# Antibody replacements against an HTH gntR-type domain

The target is an HTH gntR-type domain-containing protein from Actinomycetes.

Target sequence: MSWPSRADRIKHDAAVLVWRQVADDLTADIRSGELPPGSRLPSELDLAEIYGVARVTIRRAVAELRKDGLVVVVHGRGTFVRDR

Starting antibody Fv, numbered sequentially along each chain: VH: EVQLVQSGAEVKKPGESLKISCKGSGYDFLDDYIGWVRQMPGKGLEWMGIIYPLDGNTRYSPSFQGQVTISADKSITTAYLQWSSLKASDTAMYYCARETSQDIWALDYWGQGTLVTVSS VL: DIVMTQTPLSSPVTLGQPASISCRSSQSLQMDEGENFVSWLQQRPGQPPRLLIYKASTRFSGVPDRFSGSGAGTDFTLKISRVEAEDVGVYYCMQDDWPPLTFGGGTKVEIK

In silico complex, binder last:
């Protein structure tokens, strides 16, 4: 279940906001099929460690994925890649 | 009403094991983190670590990594703080506190505390 | 670790007068969209801590409006507009952006 570190993918001083960089990286995984429909995203704690960012940054990124219709939050169970 | 109820006070000797508990009620236990906070006699608050009960994922303060074990049993909505071998320096008040994952990002509800006394 | 430095260590206050407590972080706590995830806790004598303020300035449910929080970046303030006898205790700031979560050293508020 543990993903390798992605901290090196994040540019903390770039023009693109950090939460946007995380959201774009996860979106690429979803669109490519690396994260298939129905799969569960790692937890906030795991993603924060994976990307080397604050938990609130992960929450903002995941909120964007939810807004874009890529994931769904299932109360008490986690965040899942949405089926179509 | 959200409640966190902790197990009772403990008097122990150095070298003994101990597991104290924090039972959550009045909310969905799987939705929120549980943190543990130490307060040594006459001192301030120290964050020890946090657990997400849904999947058991934990993180420890560097000062406490390897010194304690944080765990949860979601079937009885209870989090635990555990020592394999207590030291006199573990004498302190221990609090559990809930951290909602929604939009607060704070320790919003606290247990009553468990006093642990370790003396030879 | 992010260090939270509180001043003063002790704040004796005349009943009905204001109190002000300062908290400074070792690095900016301001997030991408301007949020500052700083909390203020109150610990009355013999009691567990309780949440007063979160996100630097939002009062938690049931907290009287004489308590207010302000600040951004590295500097944060808790104010009590008119201190009452029940406000005696120790006040802590806390950051929750990145583990380990860290607390300020506390400020004791007492009636003089």
């Amino acid at each position: 279940m543990s993903w390798p570190s992605r901290a090196d993918r994040i540019k903390h001083d770039a023009a693109v906001l950090v939460w946007r960089q995380v959201a774009d990286d996860l979106t690429a995984d979803i669109r490519s099929g690396e994260l298939p429909p129905g799969s569960r995203l790692p937890s906030e704690l795991d993603l924060a460690e994976i990307y080397g960012v604050a938990r609130v940054t992960i929450r903002r990124a995941v909120a964007e994925l939810r807004k874009d219709g890529l994931v769904v939050v299932v109360h008490g169970r986690g965040t899942f890649v949405r089926d179509r | 009403e959200v409640q966190l109820v902790q197990s009772g006070a403990e008097v122990k000797k150095p070298g003994e094991s101990l597991k104290i508990s924090c039972k959550g009620s009045g909310y969905d236990f799987l939705d929120d983190y549980i943190g543990w906070v130490r307060q040594m006699p006459g001192k301030g608050l120290e964050w020890m670590g946090i657990i997400y009960p849904l999947d058991g994922n934990t993180r420890y303060s560097p000062s406490f990594q390897g010194q304690v074990t944080i765990s949860a049993d979601k079937s009885i909505t209870t989090a635990y703080l555990q020592w394999s071998s207590l030291k006199a320096s573990d004498t302190a008040m221990y609090y559990c506190a809930r951290e909602t994952s929604q939009d607060i990002w704070a320790l919003d509800y606290w247990g009553q505390g468990t006093l642990v006394t370790v003396s030879s | 670790d992010i260090v939270m430095t509180q001043t003063p260590l002790s704040s004796p206050v005349t009943l009905g007068q204001p109190a002000s407590i300062s908290c400074r972080s070792s690095q900016s706590l301001q997030m991408d969209e301007g949020e500052n995830f700083v909390s203020w806790l109150q610990q009355r004598p013999g009691q567990p801590p309780r949440l007063l303020i979160y996100k630097a300035s939002t009062r938690f449910s049931g907290v009287p409006d004489r308590f207010s929080g302000s600040g951004a970046g590295t500097d944060f303030t808790l104010k009590i507009s008119r201190v009452e006898a029940e406000d005696v205790g120790v006040y802590y700031c806390m950051q929750d952006d990145w583990p380990p979560l860290t607390f300020g050293g506390g400020t004791k508020v007492e009636i003089k």

All structures and binding effects described here are computed predictions, not laboratory measurements.

## Heavy-chain Q102L

Problem: The starting design is the first reference. Its heavy-chain Gln102, in CDR-H3, makes no consistent target contact. How does leucine compare?

Solution: Predicted affinity decreases. The mutant has no reliable modelled pose, so contacts cannot explain why.

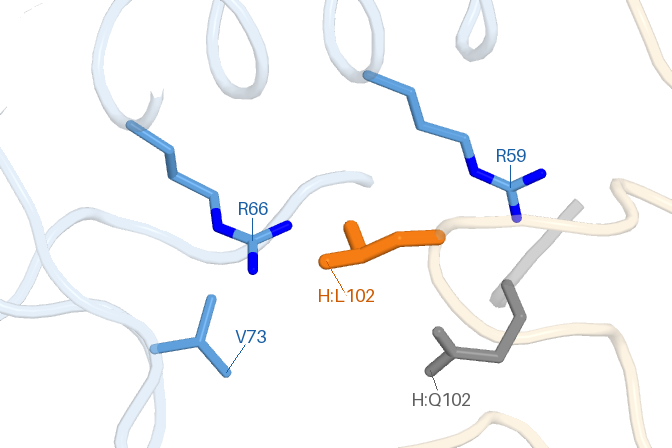
Heavy-chain Q102L near target Arg59, Arg66 and Val73, with the old side chain gray, the new one orange and target residues blue. Throughout, dashed lines are the polar contacts of just the one model drawn; the description keeps to bonds found in a majority of the models.

## Heavy-chain Y33N and light-chain M31F

Problem: Heavy-chain Tyr33 (CDR-H1) hydrogen-bonds to target Glu44 and rests on Leu45, while light-chain Met31 (CDR-L1) touches target Val56. What follows from replacing both?

Solution: The mutant underperforms in silico. Its placement is uncertain, though asparagine may be too short to reach the tyrosine's partners.

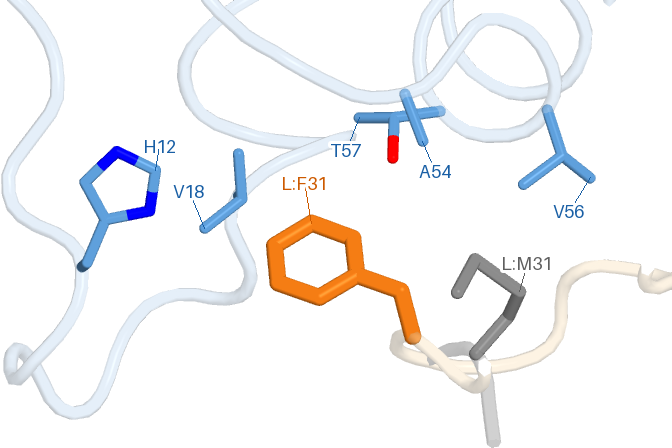
Light-chain M31F with target Val18, Val56 and Thr57.

## Heavy-chain D55T and R59Y

Problem: In CDR-H2, Asp55 grazes target Arg40 and Ser43. Heavy-chain Arg59 contacts target Leu45 and forms salt bridges with Asp46 and Glu49. How do neutral replacements fare?

Solution: They are predicted to bind worse. No dependable pose emerges, but tyrosine cannot form salt bridges, a plausible cost.

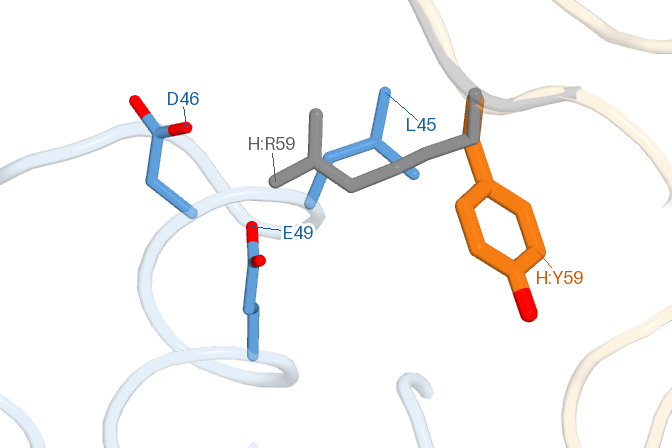
Heavy-chain R59Y, overlaid on the reference pose, with target Leu45, Asp46 and Glu49.

## Heavy-chain D103N

Problem: Asp103 in CDR-H3 has no regular partner on the target. Does its charge matter?

Solution: Possibly, since the neutral amide is inferior by the score. The modelled complex is too uncertain to supply a reason.

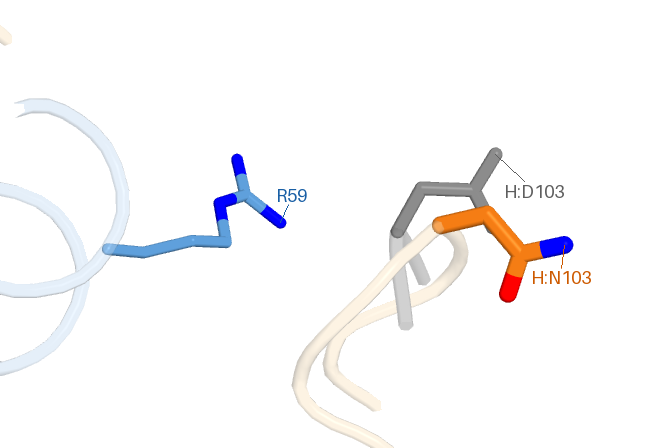
Heavy-chain D103N with target Arg59.

## Light-chain P99L

Problem: Pro99 in CDR-L3 only brushes target Arg55. What does leucine do here?

Solution: Predicted affinity increases, and this mutant becomes the reference. Leu99 packs against target Arg55, probably because it reaches farther along the arginine's hydrocarbon stem. Elsewhere, heavy-chain Gln102 gains a hydrogen bond to target Arg66.

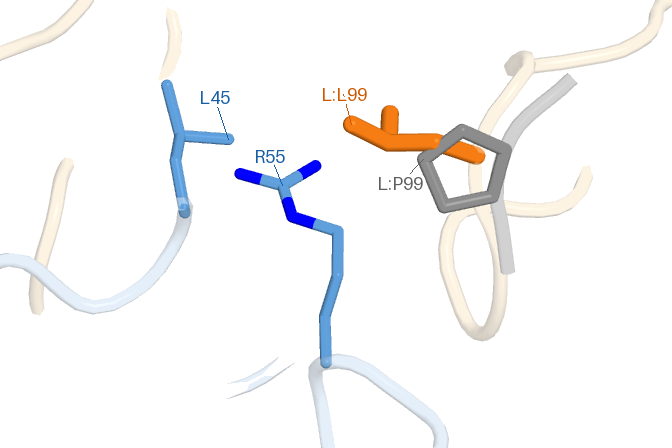
Light-chain P99L with target Leu45 and Arg55.

## Heavy-chain L54F and R59Y

Problem: In CDR-H2, Leu54 lies against target Arg77, and heavy-chain Arg59 pairs with target Asp46 and Glu49. What if both become aromatic?

Solution: The mutant is predicted to bind far worse. Phe54 meets target Arg40, while Tyr59 keeps target Leu45 but forfeits the salt bridges. That loss is the likelier cause, although neither replacement is tested alone.

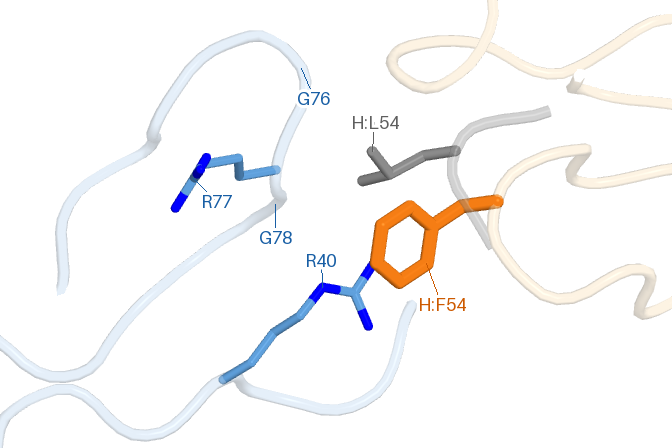
Heavy-chain L54F with target Arg40, Gly76 and Arg77.

## Light-chain M31F and W98S

Problem: Met31 touches target Val56, and Trp98 in CDR-L3 covers target Val53 and Ala54. What is the effect of adding one aromatic residue and removing another?

Solution: Predicted affinity is about unchanged, and the reference stays. Phe31 spreads across target Trp19, Val56, Thr57 and Arg60, whereas Ser98 holds no lasting contact. Gain and loss may cancel.

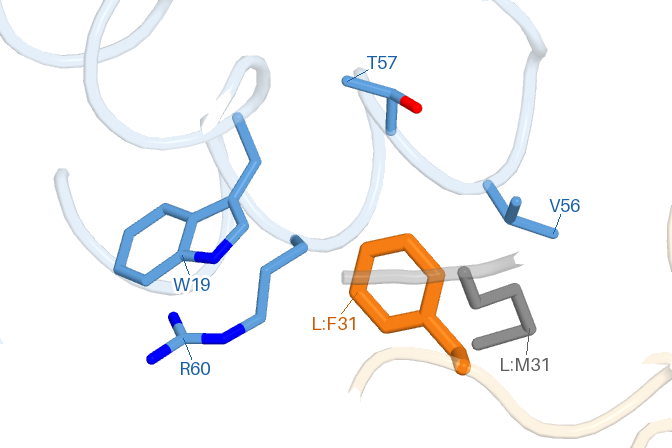
Light-chain M31F with target Trp19, Val56, Thr57 and Arg60.

## Light-chain M31I and L99F

Problem: Met31 sits on target Val56, and Leu99 on target Arg55. How do other hydrophobic residues compare?

Solution: The mutant roughly ties in silico and is not kept. Ile31 retains target Val56, and Phe99 reaches target Arg55 and Leu45. Heavy-chain Ile50 loses that same leucine, so packing seems merely redistributed.

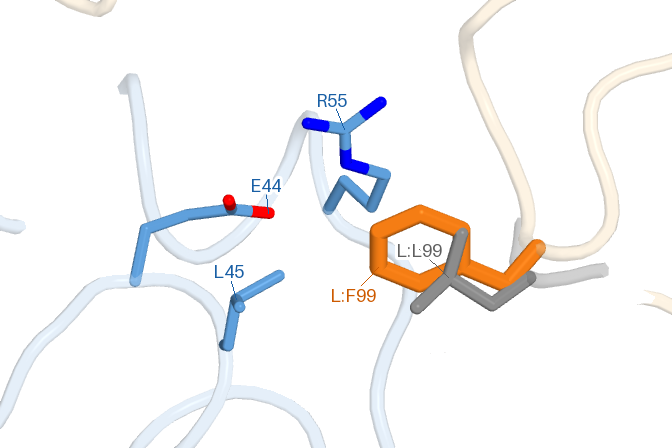
Light-chain L99F with target Glu44, Leu45 and Arg55.

## Heavy-chain W105E

Problem: Trp105 in CDR-H3 lies against target Glu44, Arg55 and Arg59. What happens with an acid in its place?

Solution: Predicted binding holds about level, leaving the reference in place. Glu105 forms a salt bridge with target Arg59, which may compensate for the lost aromatic surface.

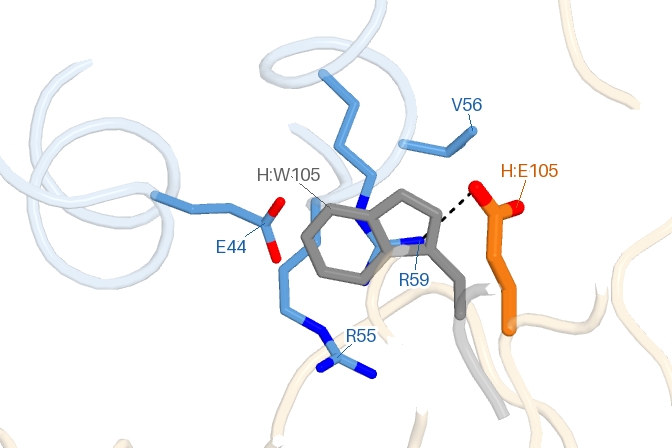
Heavy-chain W105E with target Glu44, Arg55 and Arg59.

## Heavy-chain N57P and E99S

Problem: Asn57 (CDR-H2) hydrogen-bonds to target Asp46, and Glu99 (CDR-H3) forms a salt bridge with target Arg55. How do proline and serine fare?

Solution: The pair underperforms in silico. Pro57 rests on target Ser43, and Ser99 hydrogen-bonds to target Arg55, probably a poor substitute for charge pairing.

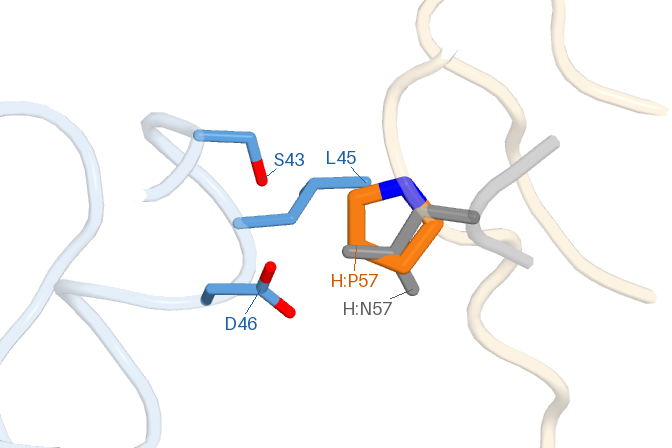
Heavy-chain N57P with target Ser43, Leu45 and Asp46.

## Heavy-chain D28H and light-chain D97L

Problem: Heavy-chain Asp28 (CDR-H1) skims target His75 and Gly76. Light-chain Asp97 (CDR-L3) touches target Val56 and shares a backbone hydrogen bond with Arg55. What does replacing both acids do?

Solution: This mutant is superior by the score and becomes the reference. His28 has no stable contact, while Leu97 packs against target Ala54. A nonpolar residue plausibly suits that alanine, and heavy-chain Tyr33 and Trp105 gain packing too, but neither replacement can be credited alone.

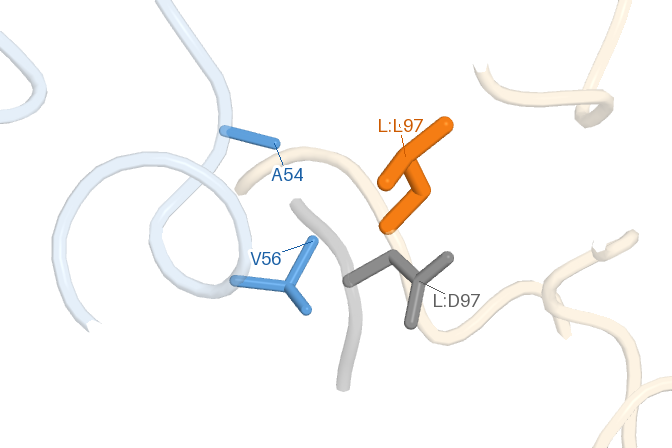
Light-chain D97L with target Ala54 and Val56.

## Heavy-chain Y33L and light-chain W98M

Problem: Heavy-chain Tyr33 hydrogen-bonds to target Glu44 and touches Leu45 and Arg55. Light-chain Trp98 covers target Gly52 through Ala54. How do nonaromatic replacements compare?

Solution: Predicted affinity decreases sharply. Leu33 keeps only target Leu45, and Met98 finds no steady partner. The broad rings and the tyrosine hydroxyl probably supply what hydrophobicity alone cannot.

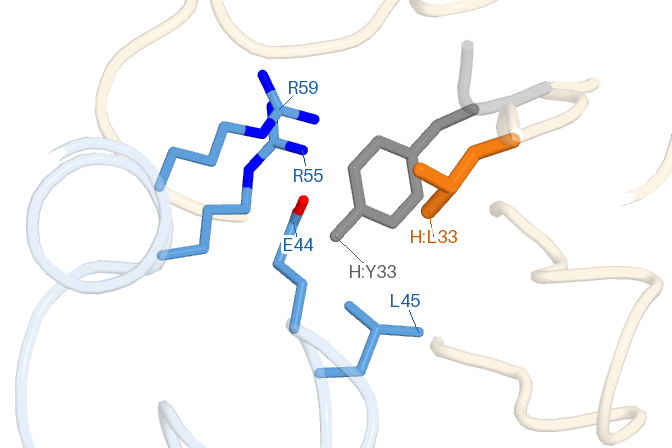
Heavy-chain Y33L with target Glu44, Leu45 and Arg55.

## Light-chain D32Y

Problem: Asp32 in CDR-L1 touches target Leu17 and hydrogen-bonds to the backbone of target Val18. What does tyrosine change?

Solution: The mutant is comparable by the score, so the reference stands. Tyr32 packs against target Trp19 and Thr57 and hydrogen-bonds to the latter, apparently an even exchange.

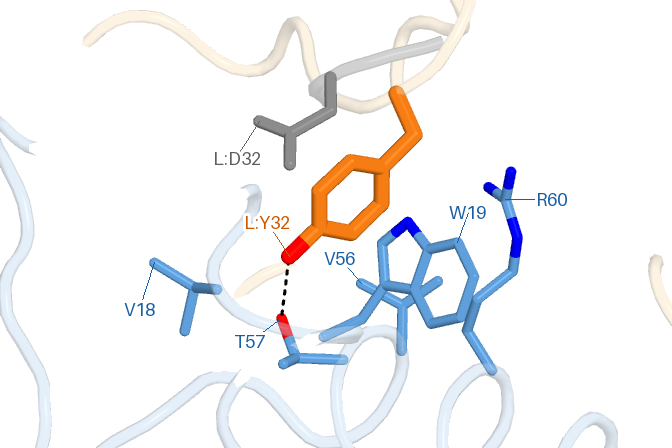
Light-chain D32Y, with the reference overlaid on the new pose, near target Val18, Trp19 and Thr57.

## Light-chain F37M and L97I

Problem: Phe37 (CDR-L1) contacts target Val56, and Leu97 contacts target Ala54. Does shape matter if both stay hydrophobic?

Solution: The mutant is predicted to bind worse. Met37 loses consistent contact, Ile97 only grazes target Ala54 and Arg55, and light-chain Leu99 comes off that arginine. Close fit seems important on this patch.

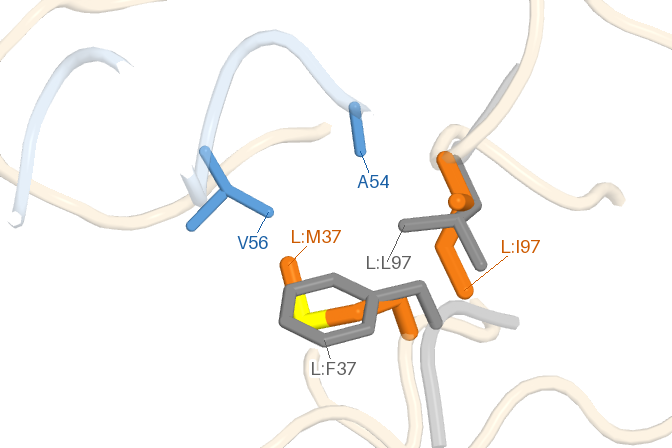
Light-chain L97I and F37M with target Ala54 and Val56.

## Heavy-chain R59T and D103E

Problem: Heavy-chain Arg59 engages target Leu45, Asp46 and Glu49, while heavy-chain Asp103 has no regular partner. What results from shortening the first and lengthening the second?

Solution: The mutant underperforms greatly in silico. Thr59 scarcely reaches target Leu45, and Glu103 remains unengaged. The missing salt bridges are again the likely cause.

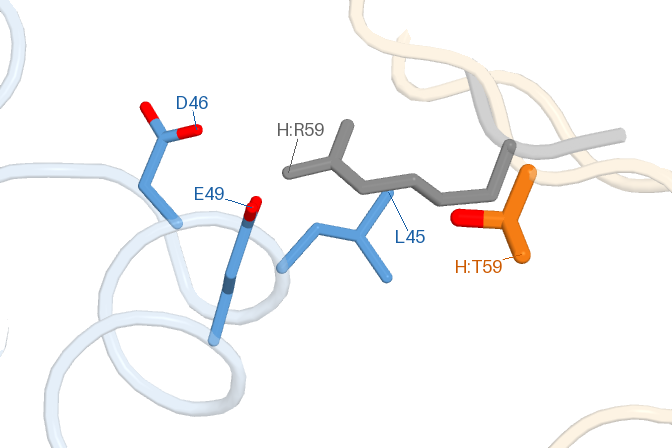
Heavy-chain R59T with target Leu45, Asp46 and Glu49.

## Heavy-chain E99S

Problem: Glu99 pairs with target Arg55. What does serine do without an accompanying replacement?

Solution: Predicted affinity decreases steeply. Ser99 hardly contacts target Arg55, and heavy-chain Tyr33 and Trp105 also lose their packing there. The salt bridge may hold the arginine in position for these rings.

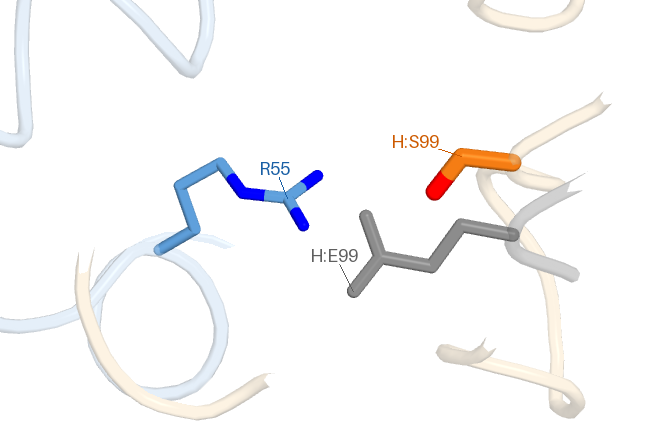
Heavy-chain E99S with target Arg55.

## Heavy-chain L54F and N57T

Problem: Leu54 now touches target Gly76, and Asn57 hydrogen-bonds to target Ser43 and Asp46. How does this CDR-H2 pair of replacements fare?

Solution: It outperforms the reference in silico and is kept. Phe54 lies on target Val73 and Gly78, while Thr57 just brushes target Ser43 and Leu45. Heavy-chain Tyr52 and Ser101 gain hydrogen bonds to target Arg59. Together these contacts may outweigh the asparagine's lost bonds.

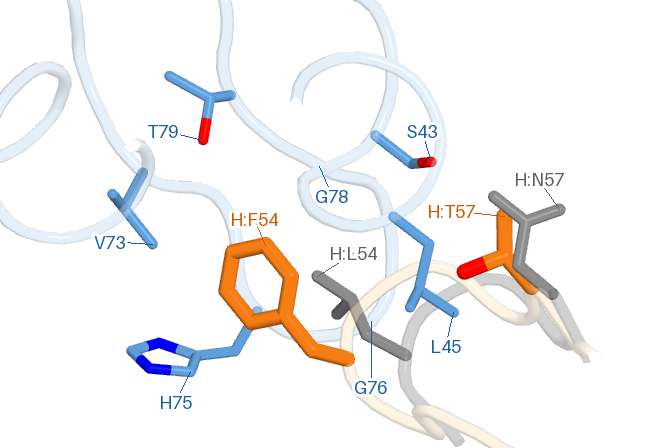
Heavy-chain L54F and N57T with target Ser43, Leu45, Val73 and Gly78.

## What this target wants from a binder

The best design carries heavy-chain D28H, L54F and N57T with light-chain D97L and P99L. It is predicted to bind far better than the start, and its interface is modelled with confidence.

Final sequence: VH: EVQLVQSGAEVKKPGESLKISCKGSGYHFLDDYIGWVRQMPGKGLEWMGIIYPFDGTTRYSPSFQGQVTISADKSITTAYLQWSSLKASDTAMYYCARETSQDIWALDYWGQGTLVTVSS VL: DIVMTQTPLSSPVTLGQPASISCRSSQSLQMDEGENFVSWLQQRPGQPPRLLIYKASTRFSGVPDRFSGSGAGTDFTLKISRVEAEDVGVYYCMQDLWLPLTFGGGTKVEIK

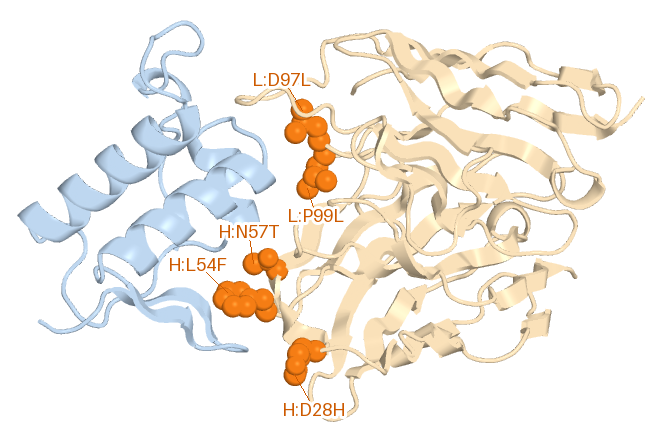
The whole final complex, with the target pale blue, the binder pale orange and side chains that differ from the start as orange spheres.

The predictions favor complementary charges: glutamate at heavy-chain 99 for target Arg55, and arginine at heavy-chain 59 for target Asp46 and Glu49. The glutamate is tested alone, whereas the case for arginine rests on paired replacements.

Around these charges, they favor closely fitting rings and nonpolar side chains. Heavy-chain Tyr33 serves target Glu44, Leu45 and Arg55, and light-chain Phe37, Leu97, Trp98 and Leu99 cover target Gly52 through Val56. Heavy-chain Phe54 suits target Val73 and Gly78 when accompanied by heavy-chain Thr57 and Arg59.

Light-chain 31 and 32 and heavy-chain 105 appear more tolerant. The predictions argue against removing either key charge, stripping rings without compensating contacts, or keeping proline at light-chain 99. They also disfavor heavy-chain Q102L and D103N, so a residue without steady contacts is not necessarily free to change.